Researcher: The target is UDP-N-acetylmuramoyl-L-alanyl-D-glutamate synthetase from a Chloroflexota bacterium.

Target sequence: MRAGVEGFGGVPHRLELVRTWGGAAWYNDSIATAPERAIAAICAFDEPLVLLLGGRDKKLPWDELATLIHQRVDHVILFGEAADLIERAIRSQASERPYTLARCEDLRQAVQAVAEVVEPGDVVLLSPGGTSFDAFRDFAERGEQYRLWVNELS

Starting minibinder: MEKEFSLEEQIEILREMMERMKVDSLRIIIPNGKTLEIRKDGVTYDFPDDESARRALNRFANRYLERRARQ

The two are predicted to dock like this:
């Protein structure tokens, strides 16, 4: 078995449904360690989106994701080292529709902030676009912690 | 049915939202690159008399208050 095989032929679910809470479906896509992966995750849904972005930037472009955010996302919650860089990419473009942008220091705070904005029918999507090494061992730990914190919501 | 709030009322509603979210700042991204930013120590906005921005803020404030009332 070669390293990396699990991503294509045997890993079915980058978009793991964690919970329905507040009328919203909360998804774990912690494997999204690059902006292009977050774009793919956003495109999997037609529902209104609440998006958690963050982590550590891999020095990849965020411009295309920012364009998609302006078109599709109702609330953006930023966390981690990349938050400043992501916000600059978002704000460098004009938008035809209003949406919110908030900054959190970490993912736990981000989950709590999302809980204040979700509406029935929303999809909440953790698809960070950055690596987890600013706060976690790996993206699997980030995903497990997200699951725990989402399940703690009351 | 949507209530009409003054800008000052909208700002206070959004400040309460920021405080409940426990974030240091909250921005509303508005058409044509306009923003309203609420921080612990103040508020900044750069829109002149933009009707679309005012309606977006009013809708947001109404939705927030409706959700909070259902607690």
């Amino acid at each position: 078995m070669r390293a990396g095989v699990e991503g294509f032929g045997g890993v079915p679910h980058r978009l793991e449904l964690v919970r329905t809470w507040g009328g919203a479906a909360w998804y774990n896509d912690s494997i999204a360690t690059a902006p292009e992966r977050a774009i793919a995750a956003i495109c999997a849904f037609d529902e209104p989106l609440v998006l958690l972005l963050g982590g550590r930037d891999k020095k990849l472009p965020w411009d295309e994701l920012a364009t998609l955010i302006h078109q599709r996302v109702d609330h953006v919650i930023l966390f981690g080292e990349a938050a400043d860089l992501i916000e600059r990419a978002i704000r460098s473009q004009a938008s035809e529709r209003p949406y919110t942008l908030a900054r959190c220091e970490d993912l736990r705070q981000a989950v709590q902030a999302v809980a204040e904005v979700v509406e029935p029918g929303d999809v909440v999507l953790l698809s960070p676009g950055g690596t987890s090494f600013d706060a976690f061992r790996d993206f699997a730990e980030r995903g497990e912690q997200y699951r725990l914190w989402v399940n703690e919501l009351s | 049915m949507e209530k009409e709030f003054s800008l000052e009322e909208q700002i206070e509603i959004l400040r309460e939202m920021m405080e409940r979210m426990k974030v240091d700042s909250l921005r509303i991204i508005i058409p044509n690159g306009k923003t309203l930013e609420i921080r612990k120590d103040g508020v900044t906005y750069d829109f002149p008399d933009d009707e679309s921005a005012r309606r977006a803020l009013n809708r947001f404030a109404n939705r927030y208050l409706e959700r909070r009332a259902r607690q």

Modeller: All structures and binding effects here come from computation rather than measurement.

Researcher: Is the binder variant with K22->Q and I28->Y predicted to at least match the starting design?

Modeller: No, it falls short. Originally, loop residue K22 makes a backbone hydrogen bond to target Q109, and I28, in the first strand, rests against target T100. The variant has no reliable pose, so neither mutation can be singled out.

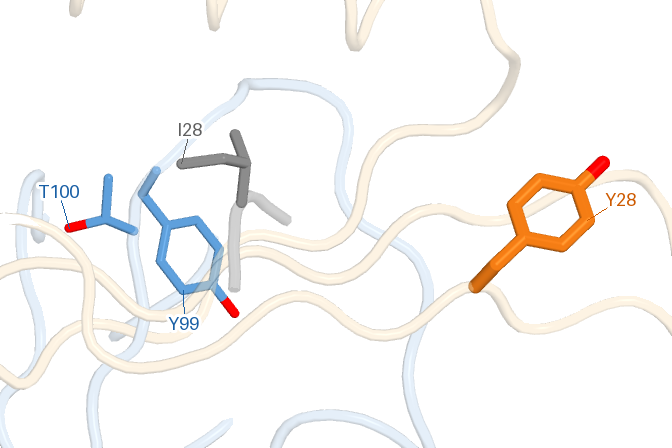
I28->Y overlaid on the earlier pose near target Y99 and T100, with the old side chain gray, the new one orange and target residues blue. Throughout, dashed lines are the polar contacts of just the one model drawn; the text counts only contacts that most of the models share.

Researcher: Is the K22->G variant a stronger binder?

Modeller: Yes, it is predicted to be stronger and becomes the best design so far. The backbone bond to target Q109 survives without the lysine side chain, and binder F60 gains contact with target Y99. Glycine may let the loop settle more comfortably.

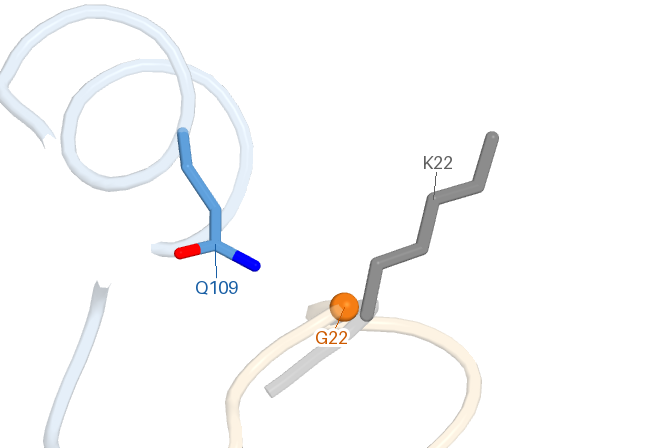
K22->G beside target Q109.

Researcher: Is Q71->Y predicted to strengthen or weaken binding?

Modeller: To weaken it. The binder's terminal glutamine grazes target E116, whereas tyrosine brushes target G22 and G23. Binder D24 and S25 lose their backbone bonds to target R103, and binder V23 leaves target C104, which may explain the drop.

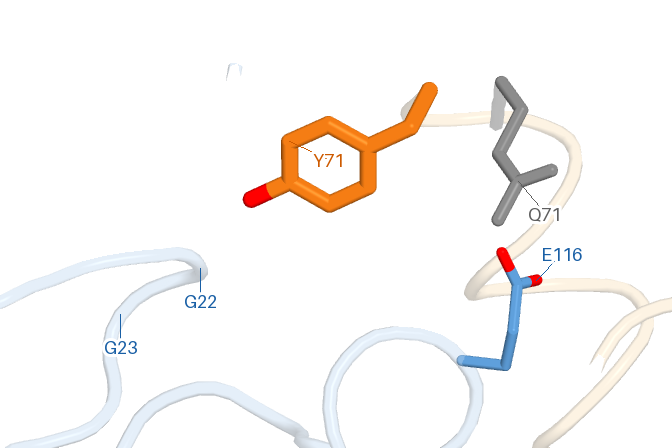
Q71->Y with target G22, G23 and E116.

Researcher: Where does V23->F with D24->T land relative to the best design so far?

Modeller: Far below it in the predictions, with no dependable pose. Beforehand, V23 in the loop nestles against target A102 and C104, while D24 pairs its backbone with target R103. Phenylalanine may be too bulky, but this pair cannot separate the effects.

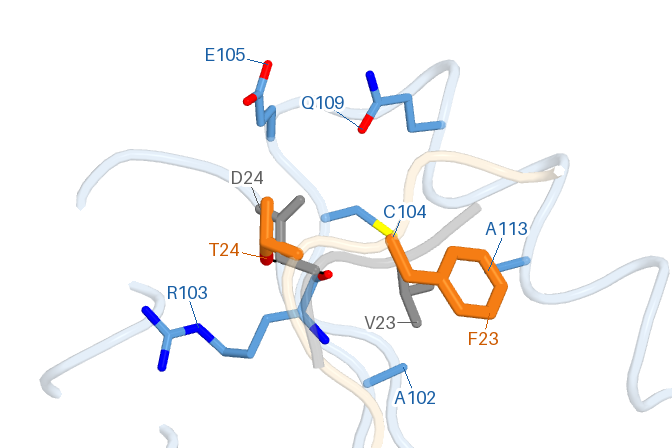
V23->F and D24->T near target A102, R103 and C104.

Researcher: I need something at least as good as the best design so far. Does R67->Y clear that bar?

Modeller: No, it is predicted to fall far short. From the second helix, arginine forms a salt bridge with target E119, bonds to the target's E116 backbone and touches its V117. Tyrosine bonds to the target's A115 backbone and leans on E116, but lacks the charge for a salt bridge. Strand pairing with target R103 also disappears.

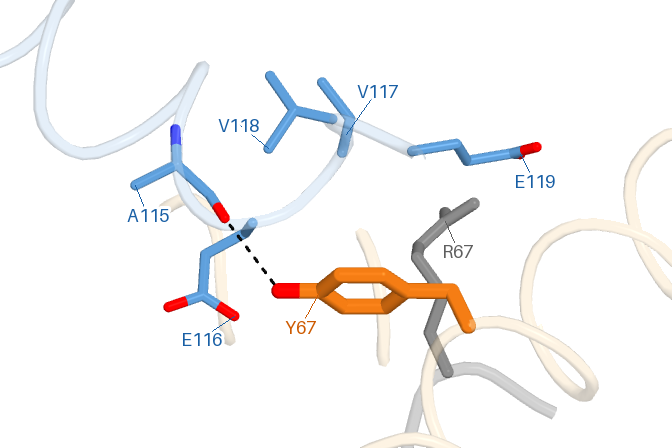
R67->Y beside target A115 through E119.

Researcher: Does L26->Y with N32->V make a stronger binder?

Modeller: No, a much weaker one is predicted. Strand residue L26 only skims target T100, L101 and A102. Tyrosine presses on T100, while binder I28 loses that contact. In the following loop, valine loses the backbone bond N32 makes with target S95. Either change could be responsible.

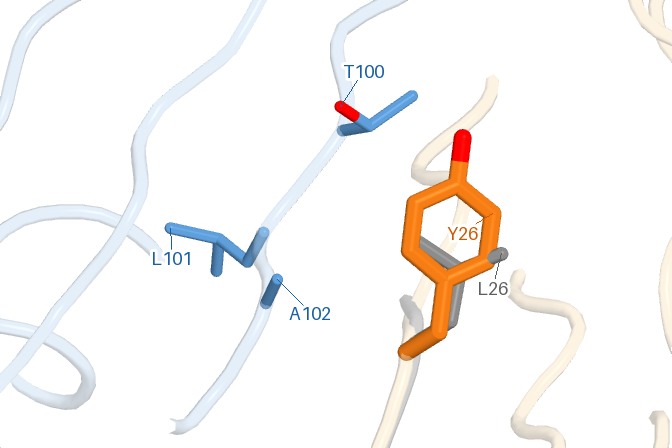
L26->Y near target T100, L101 and A102.

Researcher: Does M21->Y strengthen or weaken predicted binding?

Modeller: It weakens it greatly, leaving no trustworthy pose. Methionine reaches from the first helix to lie against A113, E116 and V117 on a target helix. Its flexible, nonpolar chain probably fits where a rigid ring with a hydroxyl cannot.

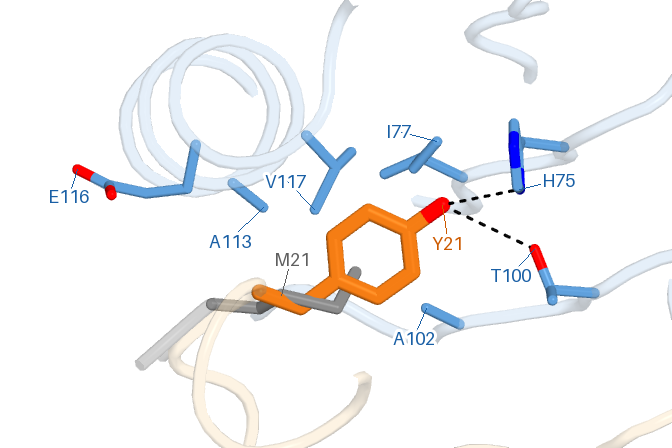
M21->Y near target A113, E116 and V117.

Researcher: Where does I30->M land?

Modeller: Below the best design so far, as computed. In the first strand, isoleucine hardly reaches target S95, while methionine packs against target P98. However, backbone pairing with target R103 is lost. Isoleucine's branched side chain may support the strand better.

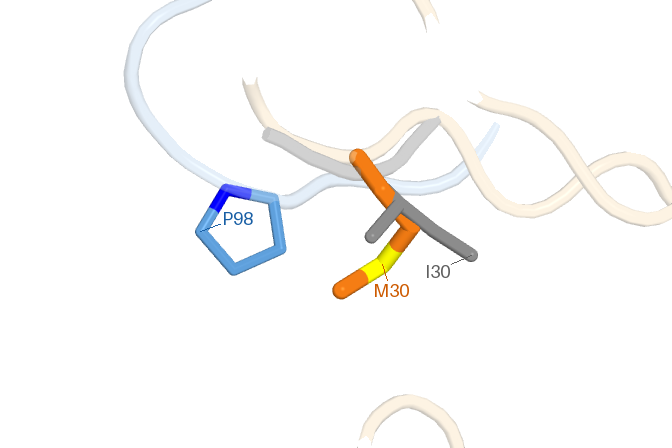
I30->M beside target P98.

Researcher: Does A56->D at least match the best design so far?

Modeller: Yes, it is predicted to surpass it by a wide margin, and it is carried forward. Alanine in the second helix just grazes target P98, whereas aspartate sits against it. Closer packing may help, but no salt bridge appears, and the contacts don't explain so large a gain.

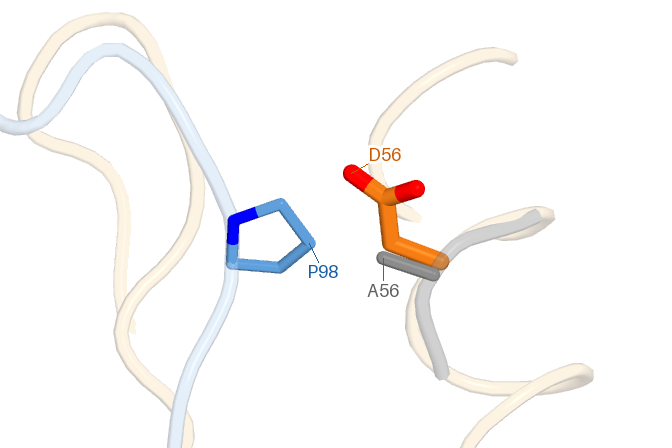
A56->D beside target P98.

Researcher: Is the V23->Y variant a stronger binder?

Modeller: No, it is predicted to be far weaker and has no reliable pose. As with phenylalanine earlier, a ring replaces the compact valine lying against target A102 and C104. This time the mutation is alone, strengthening the inference that the site lacks room for aromatics.

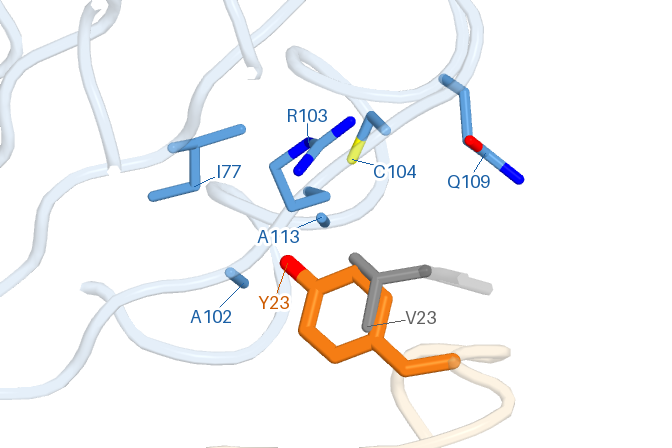
V23->Y near target A102, R103 and C104.

Researcher: Is L14->I predicted to strengthen or weaken binding?

Modeller: To weaken it greatly. Neither side chain makes lasting target contact from this spot in the first helix, so the interface offers little explanation. Isoleucine branches close to the backbone and may disturb the helix or the binder's internal packing.

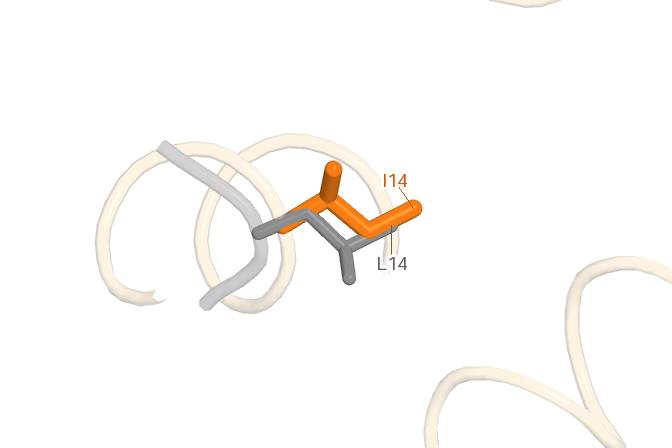
L14->I, with no target residue close enough to draw.

Researcher: Where does I29->L with P31->L land?

Modeller: Far below the best design so far, by prediction. At strand position 29, leucine keeps the backbone bond to target Y99 and the packing against Y99 and L101. Proline at 31 fits along target E96, R97 and P98, but leucine retains only E96. Pairing with target R103 also goes. Losing proline is a plausible cause, though it isn't isolated.

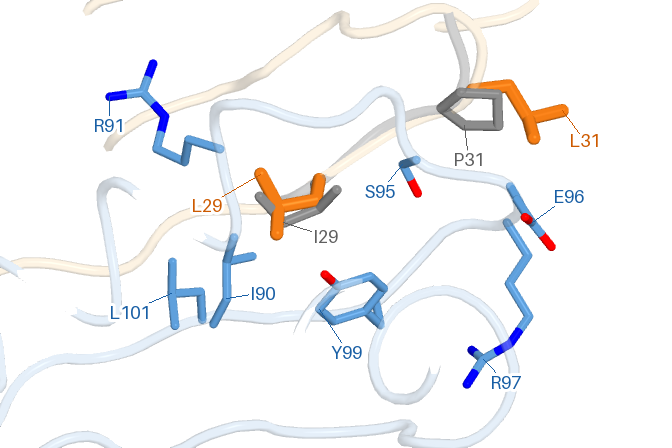
I29->L and P31->L near target E96, R97, Y99 and L101.

Researcher: Does R20->S with R63->K clear the bar set by the best design so far?

Modeller: Yes, it is predicted to surpass it, and both mutations are kept. In the first helix, serine replaces arginine's packing and salt bridge to target E116 with a hydrogen bond. In the second, lysine preserves the salt bridge to target E119. The E116 bridge therefore seems dispensable, but neither mutation can take sole credit.

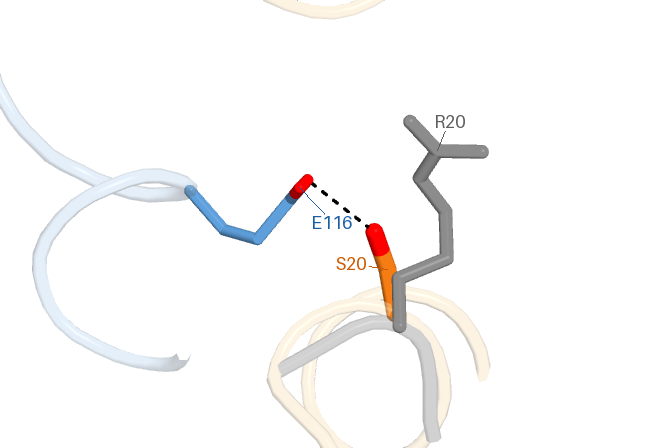
R20->S beside target E116.

Researcher: Is the variant with D24->Q and I29->Y a stronger binder?

Modeller: No, it is predicted to bind about as well, and isn't adopted. Glutamine keeps the contacts with target R103 and adds a hydrogen bond to target E105. Tyrosine keeps those with target Y99 and L101 and also reaches I90 and S95. Meanwhile, binder R27 loses packing on target L101, and binder P31 leaves target E96 and R97. Gains and losses may cancel.

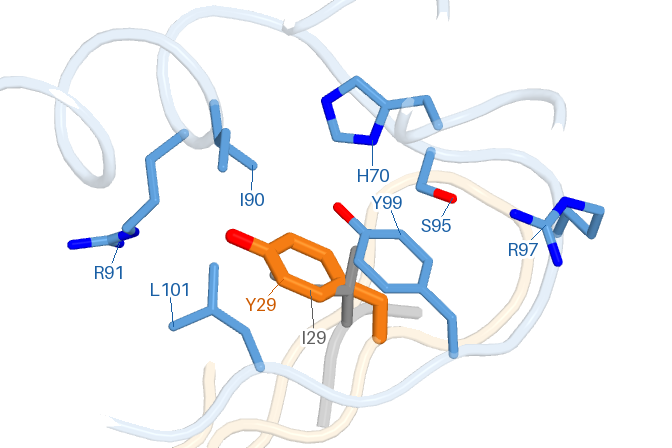
I29->Y among target I90, S95, Y99 and L101.

Researcher: Does R27->F with P31->W strengthen or weaken predicted binding?

Modeller: It weakens it sharply. At strand position 27, phenylalanine keeps the backbone bond to target L101 and the packing against R91 and L101. It removes a like-charge encounter with target R91, but also the salt bridge to target E87. Tryptophan at 31 touches only target E96, and binder D24 separates from target R103. Either mutation could account for the decline.

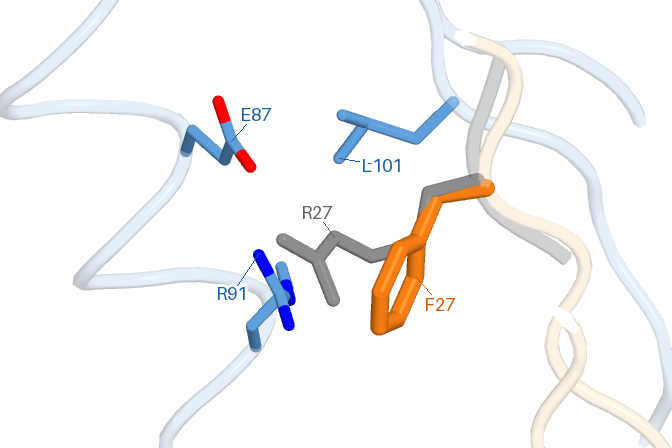
R27->F near target E87, R91 and L101.

Researcher: Where does L26->F land?

Modeller: Far below the best design so far in predicted binding. Like tyrosine earlier, phenylalanine presses on target T100, where leucine makes only light contact. Binder D24 also stops packing against target R103. With no accompanying mutation, this suggests that a ring here disturbs the strand's fit.

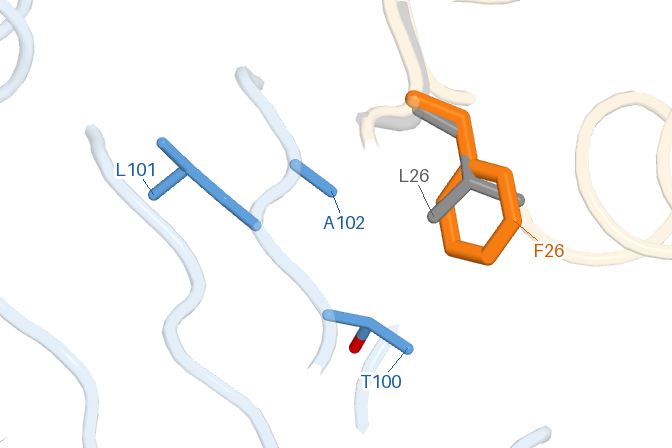
L26->F near target T100, L101 and A102.

Researcher: Which design is best overall?

Modeller: The one carrying K22->G, A56->D, R20->S and R63->K. It is predicted to bind far better than the starting design, with a confidently modelled interface.

Final sequence: MEKEFSLEEQIEILREMMESMGVDSLRIIIPNGKTLEIRKDGVTYDFPDDESARRDLNRFANKYLERRARQ

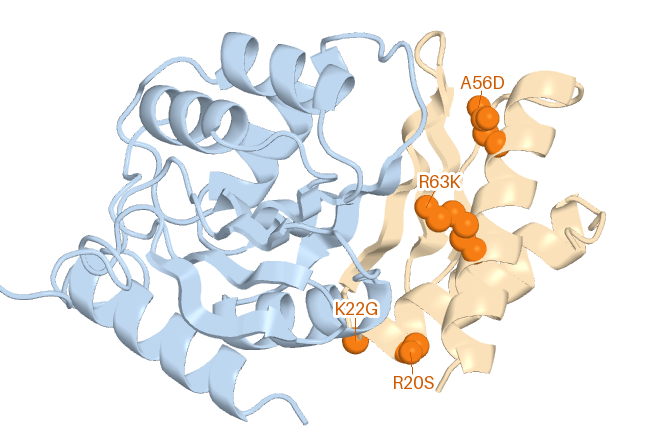
The final complex, with the target pale blue, the binder pale orange and side chains that differ from the start as orange spheres.

Researcher: What does this target want from a binder?

Modeller: The predictions favor a strand running alongside the target's Y99 to R103, with backbone bonds from binder D24, S25, R27 and I29, extended by binder N32 to target S95. Around it they favor flexible, nonpolar M21 against target A113 and V117, compact V23 against target A102 and C104, and glycine at 22. The best design also keeps R27 paired with target E87, I28 on target T100 and P31 along the target's E96 to P98 loop.

On the second helix, the predictions favor aspartate over alanine at 56, beside target P98, with F60 covering target P98 to T100 and positive side chains at 63 and 67 facing target E119. Serine at 20 is enough to engage target E116, and positions 24 and 29 tolerate glutamine and tyrosine together.

They argue against aromatic rings at 21, 23, 26, 67 and 71, isoleucine at 14 and methionine at 30. Replacing P31 also looks risky, though it only changes alongside other mutations. Added contacts seem of little value when they loosen the strand pairing.